Designing a minibinder against a Mycolicibacterium anti-sigma factor antagonist

Our starting design is an 83-residue minibinder that lays one strand alongside a strand of its target, an anti-sigma factor antagonist from Mycolicibacterium, and rests two helices on the neighbouring helical surface.

The target sequence: MVVLTATGVIDSTTAPALYGAAAVAVKKDPEGFVFDFTTVELLTSAGIQVLITTMRMLGPDVGFAVAADGPATSRQLETTGVTEHIGLHPTLERALDAVTGRSAQS

The starting binder: SNSNIPTLEPTTTLLDKNGNVLEKVTDGFKGDDEDHIRKMNAIAAKIAALPASDPKKLEELLDEAEAVYHEAARKAEAARRAQ

Modelled complex:
Amino acid sequence: MVVLTATGVIDSTTAPALYGAAAVAVKKDPEGFVFDFTTVELLTSAGIQVLITTMRMLGPDVGFAVAADGPATSRQLETTGVTEHIGLHPTLERALDAVTGRSAQS
Amino acid sequence: SNSNIPTLEPTTTLLDKNGNVLEKVTDGFKGDDEDHIRKMNAIAAKIAALPASDPKKLEELLDEAEAVYHEAARKAEAARRAQ
């Protein structure tokens, strides 16, 4: 299980650093992967591209979700329609539960 | 020189199957290394254009991305210690 936490602004100048961190994490062959964007101040289309590319790197057998609940993050994800393919959850705990598939049994 | 460049501090946390932390890595570099930005964007574009049937090329590009990322992290660490 990998949690990749980003703090600050994700735009075309910072997205490469996030992408590099994601590539390193993918190479660890995780059973599940969560982006924690709960402390991200602003998410732009460059950051959404990182999410999509990371999902493709992981493949369909790896659980993948995003934690975000702010107007500059979760709204961007919803507006682009990417949440139809990537699970969006308001907290890290809920995103982890979704990726493990166990804590939603009740 | 970096007053208008936003910062990003990625932290990678590895968890076991029970949610216990196994490892936590924080790379405290900013998105202001123009050489790193250019190299990583080129790699990302190649991965985005890669057909799904070429897993060997994907692994090569991921290795390159890892090397570029670690080089930038080493430069940022050295710069912090030098101040």

Binder residues T7, E9, T11, T13 and L15 form backbone hydrogen bonds with target V9, T7, T5, V3 and M1, respectively. The binder's first helix covers the target around P16 and Y19, while its second meets V24 and forms salt bridges with K27. All structures and outcomes here are computed rather than measured, and real binding may differ. Each step is compared with the baseline, the best design so far.

1. Say we engineer T12R into the binder: is the prediction a gain, a loss, or no real change in binding? A gain. On the pairing strand, threonine only grazes target V2, V3, L4 and A25, whereas arginine reaches the target helix and lies against V24 and A25. Its long aliphatic stem probably supplies useful packing, although binder L14 loses its hold on target V2 and K28. T12R joins the baseline.

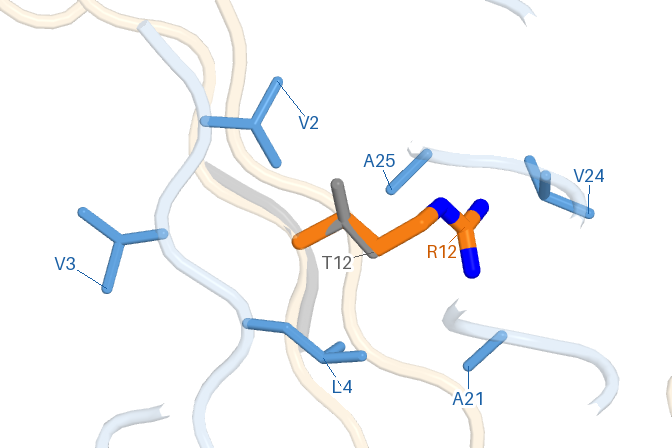
T12R near target V2, V3, L4, A21, V24 and A25, with the old side chain gray, the new one orange and target residues blue. The close-ups each come from a single predicted structure, whose polar contacts are dashed; the text follows the consensus of the predictions, so the two can differ.

2. Would L50T be expected to mature affinity? No, predicted affinity erodes, so leucine stays. This binder loop position makes a backbone hydrogen bond to target R56 with either side chain, and binder I47 and L62 even pick up contacts with target T53 and V26. The contacts do not explain the loss.

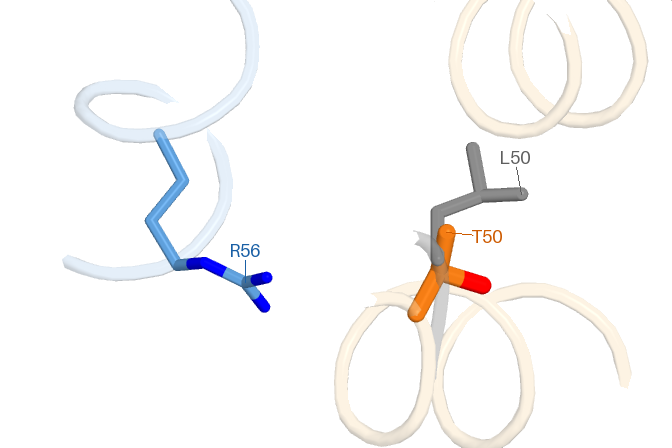
L50T beside target R56.

3. Is Y69L predicted to be affinity-enhancing, affinity-reducing, or neutral? Affinity-reducing, and we keep tyrosine. From the binder's second helix, its ring spreads over target G20, A21 and V24, while leucine reaches only G20. Glycine and alanine leave a shallow surface that a broad ring may cover better. Despite some added packing along the binder strand, the backbone bond from its E9 to target T7 also disappears.

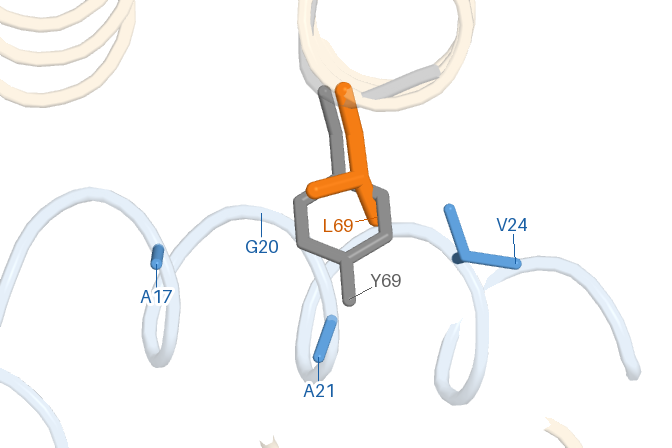
Y69L with target A17, G20, A21 and V24.

4. Suppose we introduce A44L and L50F together: does modelled binding rise, fall, or hold? It falls sharply, and neither is kept. In the binder's first helix, L44 retains alanine's contact with target Y19 and adds T53, while F50 in the loop preserves the backbone bond to target R56. However, binder E9 loses its pairing with target T7. The extra bulk may shift the binder, but we cannot divide the blame between the changes.

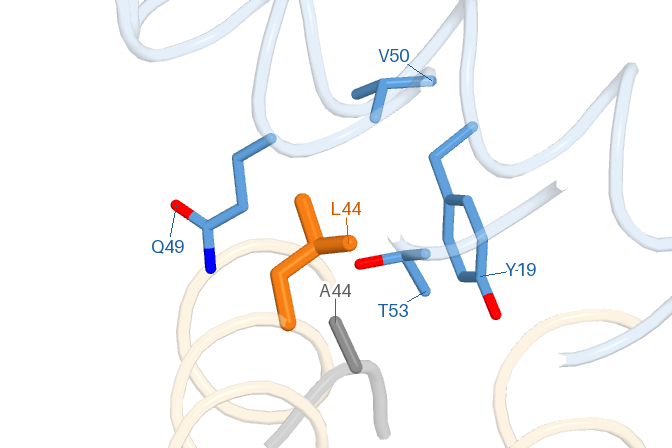
A44L with target Y19, Q49, V50 and T53.

5. Would L8A with L50E count as affinity-maturing? No, predicted affinity erodes severely, and both are dropped. In the baseline, L8 on the binder strand nestles against target T14, A17 and L18, and the binder's L50 backbone bonds to target R56. The variant cannot be placed reliably on the target, so its contacts are unknown. Removing a hydrophobic anchor is a plausible cause, though the new charge in the loop could also matter.

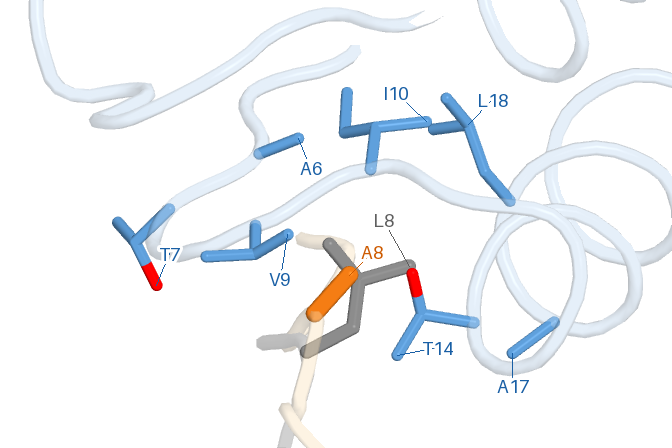
L8A with target A6, I10, T14, A17 and L18.

6. How should we classify D32Y: enhancing, reducing, or neutral? It reduces computed affinity, so aspartate remains. This binder loop residue has no consistent partner until tyrosine settles on target P16 and A17. Among other shifts, binder H36 then loses target P16, and binder I37 loses target T13. The ring may be competing with the binder's own helix for surface already in use.

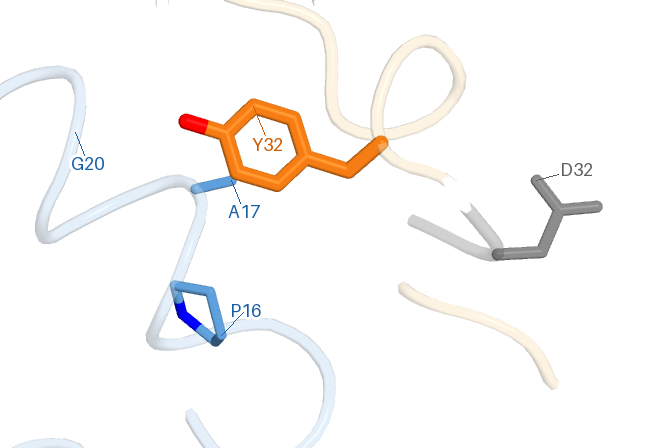
D32Y near target P16, A17 and G20, with the old binder laid onto the new pose.

7. Say we put E23L into the binder: gain, loss, or no real change? A large predicted loss, so glutamate stays. On the binder's second strand, E23 only brushes target K28, yet with leucine no dependable arrangement of the complex emerges. A negative charge near that lysine may help, or the binder may need a polar surface here. So light a contact cannot settle the matter.

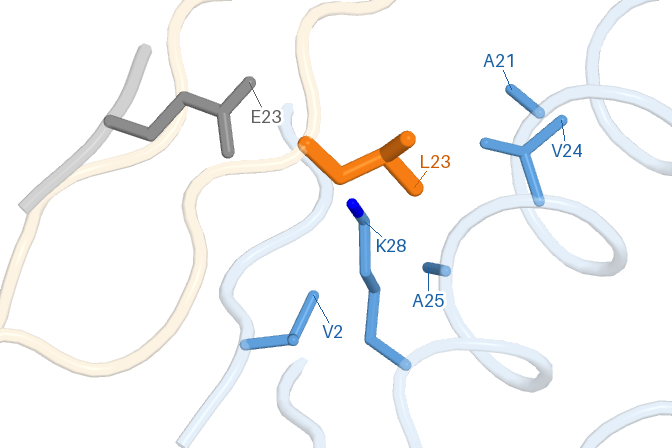
E23L near target V2, V24, A25 and K28, with the variant laid onto the earlier design's pose.

8. Would I37S together with E59R mature affinity? Yes, predicted affinity improves. In the binder's first helix, isoleucine touches target T13 and P16, and serine keeps only P16. In the second helix, E59 has no steady partner, whereas arginine forms a salt bridge with target D29. Complementing that acidic residue is an appealing explanation, but neither change is tested alone. Both enter the baseline.

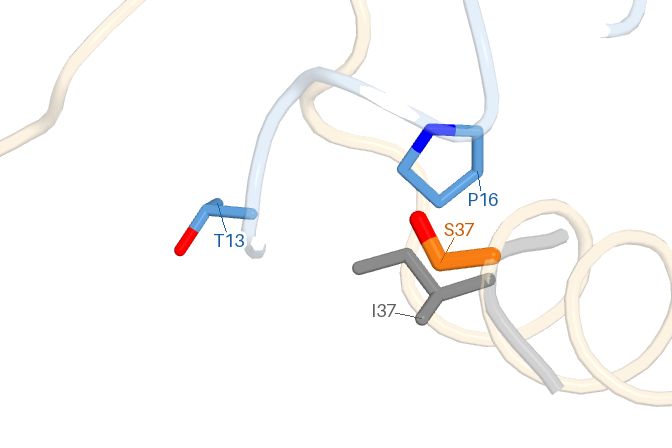
I37S with target T13 and P16.

9. Is S37L expected to enhance affinity, reduce it, or leave it alone? It greatly reduces predicted affinity, and serine stays. Both side chains meet target P16 from the first helix, but the binder strand loosens: P6 and T7 lose their packing and backbone bond, respectively, to target V9, and binder L8 leaves target I10. Leucine's shape may fit poorly against the proline and prise that end of the interface apart.

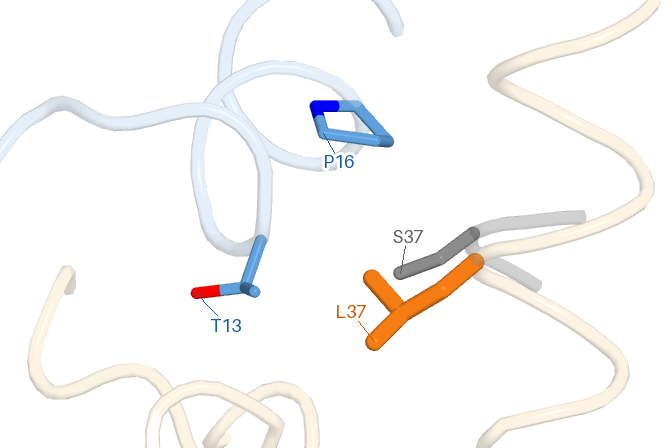
S37L with target T13 and P16.

10. If we build in T7Q, do we expect a gain, a loss, or no real change in binding? No real change, so the baseline stands. Glutamine makes the same backbone hydrogen bond to target V9 as threonine, although binder Y69 slips off target A17. Strand pairing uses main-chain atoms, which probably explains the tolerance for another polar side chain.

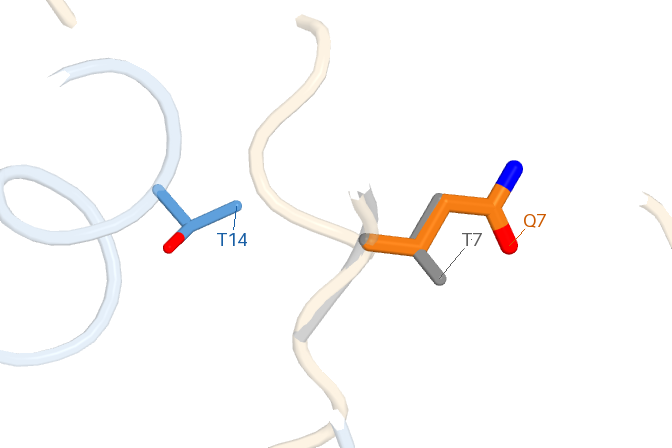
T7Q beside target T14.

11. Would L8P be an affinity-maturing change? No, modelled affinity erodes steeply, and leucine is retained. It fits against target A6, I10, T14 and L18, while proline scarcely reaches target T7. On either side, binder T7 and E9 lose their backbone bonds to the target. Proline restricts the backbone and lacks an amide hydrogen, so it probably distorts the strand as well as removing the anchor.

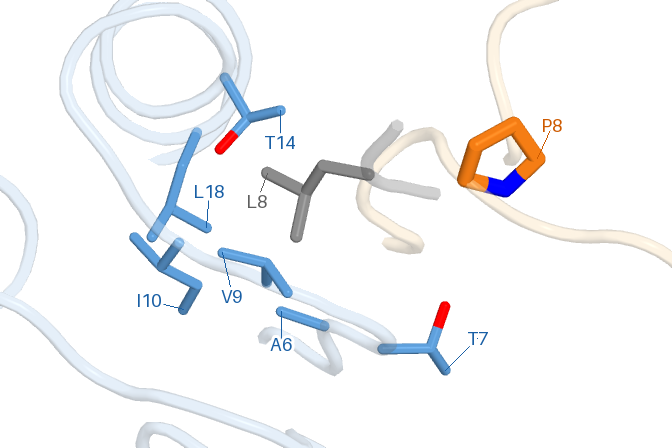
L8P with target A6, T7, V9, I10, T14 and L18.

12. Where does N41D belong: enhancing, reducing, or neutral? Neutral in the prediction, and it is not adopted. Asparagine and aspartate both skim target P16 from the binder's first helix. They are similar in size and shape, and this peripheral site seems indifferent to the added charge.

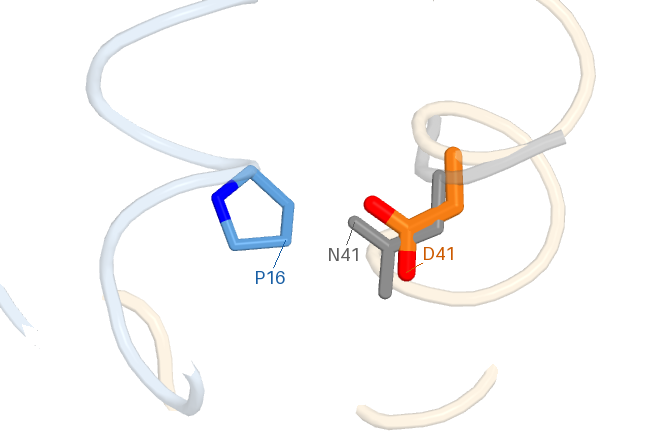
N41D beside target P16.

13. Say we engineer N41A instead: gain, loss, or no real change? A loss of predicted binding, so asparagine remains. Alanine gives up the faint touch on target P16, while binder L8 loses target I10 and binder H70 loses target V24. Since aspartate is tolerated, a somewhat longer, polar side chain may help seat the helix, though the local contact explains little.

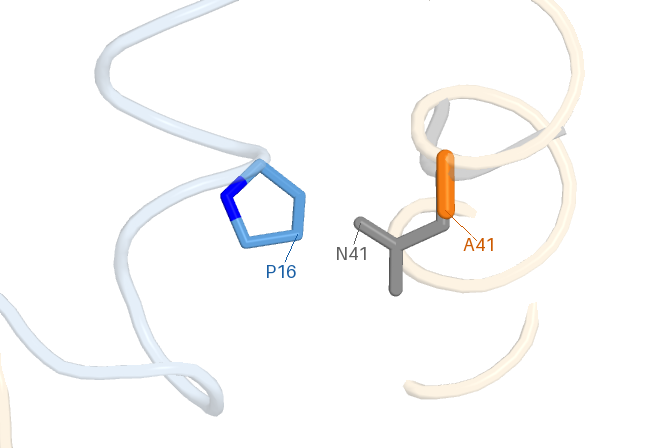
N41A beside target P16.

14. Would L14V mature affinity? No, computed affinity stays flat, and we keep leucine. Either residue on the binder strand makes only glancing contact with target M1 and V2, so there is probably little packing to lose. Binder R12 comes near the like-charged target K28 and binder Y69 leaves target A17, without an evident net cost.

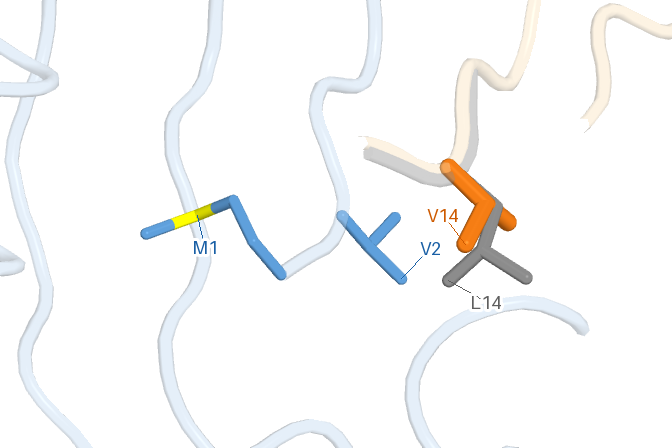
L14V with target M1 and V2.

15. Would you class E66W as enhancing, reducing, or neutral? It strongly reduces predicted affinity and is set aside. From the binder's second helix, glutamate lies against target V24 and K27 and forms a salt bridge with the lysine. Tryptophan keeps the packing without the bridge. The first helix also shifts: H36, M40 and I47 lose target A17, G20 and M57, respectively, and I47 takes up target T53 and R56. That wider disturbance suggests the ring's bulk is the main problem.

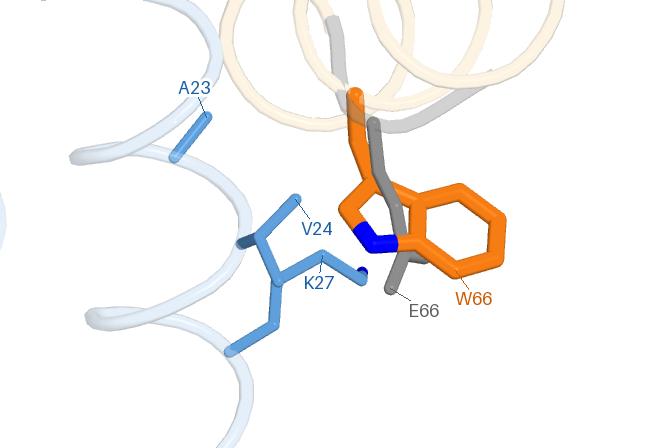
E66W with target A23, V24 and K27.

16. Suppose we make T11V: does modelled binding gain, lose, or hold? It holds about level, and threonine stays. The backbone bond to target T5 survives, while binder R12 trades target A25 for A21. Both threonine and valine are beta-branched and suit a strand, so the hydroxyl appears dispensable.

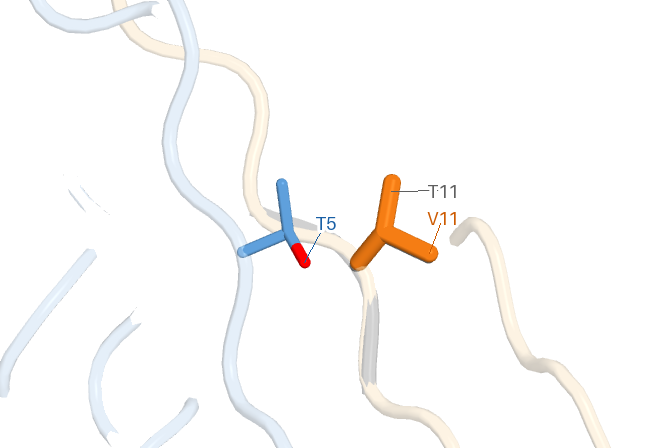
T11V beside target T5.

17. Would P10L be considered affinity-maturing? Yes, predicted affinity rises greatly. Proline on the binder strand rests only on target A21, whereas leucine reaches A6, A17, L18 and A21. It appears to fill the hydrophobic groove between the target's strand and helix, taking over A6 and L18 from binder L8, and removing proline may also relax the strand. Elsewhere, binder R12 moves from target A25 to A21, and binder R59 leans on target K27 despite their like charges. P10L joins the baseline.

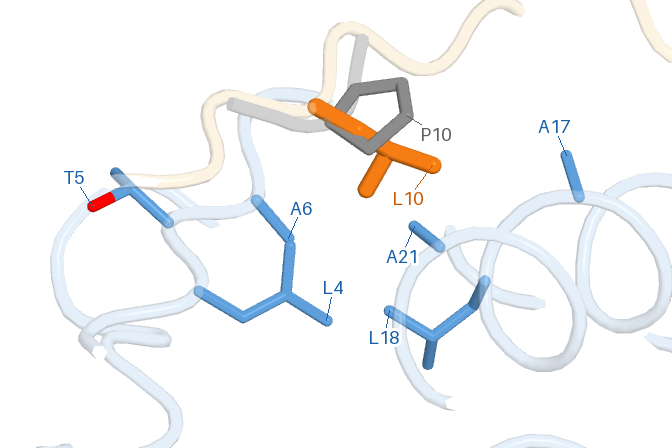
P10L with target L4, T5, A6, A17, L18 and A21.

18. Is E66Q affinity-enhancing, affinity-reducing, or neutral? Neutral as computed, so the baseline keeps glutamate. Glutamine preserves the second helix's packing against target V24 and K27 but loses the salt bridge, and binder R59 stops leaning on that lysine. Set beside the tryptophan result, this suggests that a slender shape matters more than charge at this position.

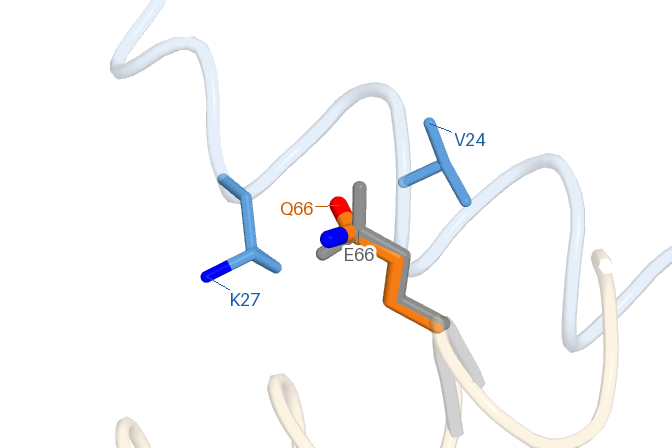
E66Q with target V24 and K27.

The best design overall carries P10L, T12R, I37S and E59R. It is predicted to bind far better than the starting design, and its interface is modelled with confidence.

Its sequence: SNSNIPTLELTRTLLDKNGNVLEKVTDGFKGDDEDHSRKMNAIAAKIAALPASDPKKLRELLDEAEAVYHEAARKAEAARRAQ

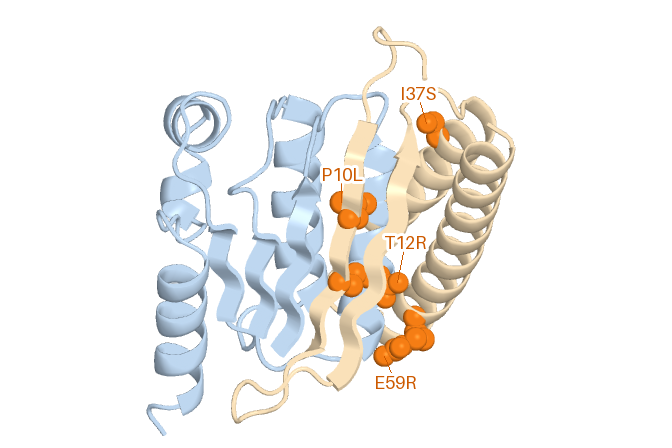
The whole final complex, with the target pale blue, the binder pale orange and the side chains that differ from the start shown as orange spheres.

What, then, does this target want? The predictions favor a binder strand paired along target M1 to V9, with leucines at binder positions 8 and 10 reaching toward the target helix and a long side chain, arginine, at 12 lying over target A21 and V24. Binder positions 7, 11 and 14 tolerate the modest substitutions tried, without benefit.

On the binder's helices, they favor a broad aromatic ring at 69 over target G20, A21 and V24, a slender glutamate or glutamine at 66, and asparagine or aspartate over alanine at 41. They also favor the combination of a small serine at 37, beside target P16, and arginine at 59, opposite target D29. Binder H36, M40, A44, I47, L62 and D63 contribute further contacts, but none is tested alone.

The predictions argue against proline at binder position 8, leucine at 37 or 69, tryptophan at 66 and tyrosine at 32. They also support keeping binder E23, which forms a salt bridge with target K28 in the final model, and binder L50, since every variant that replaces it fares worse. Added bulk appears to help where the binder strand has room to fill, and to hurt where it displaces contacts the binder already makes.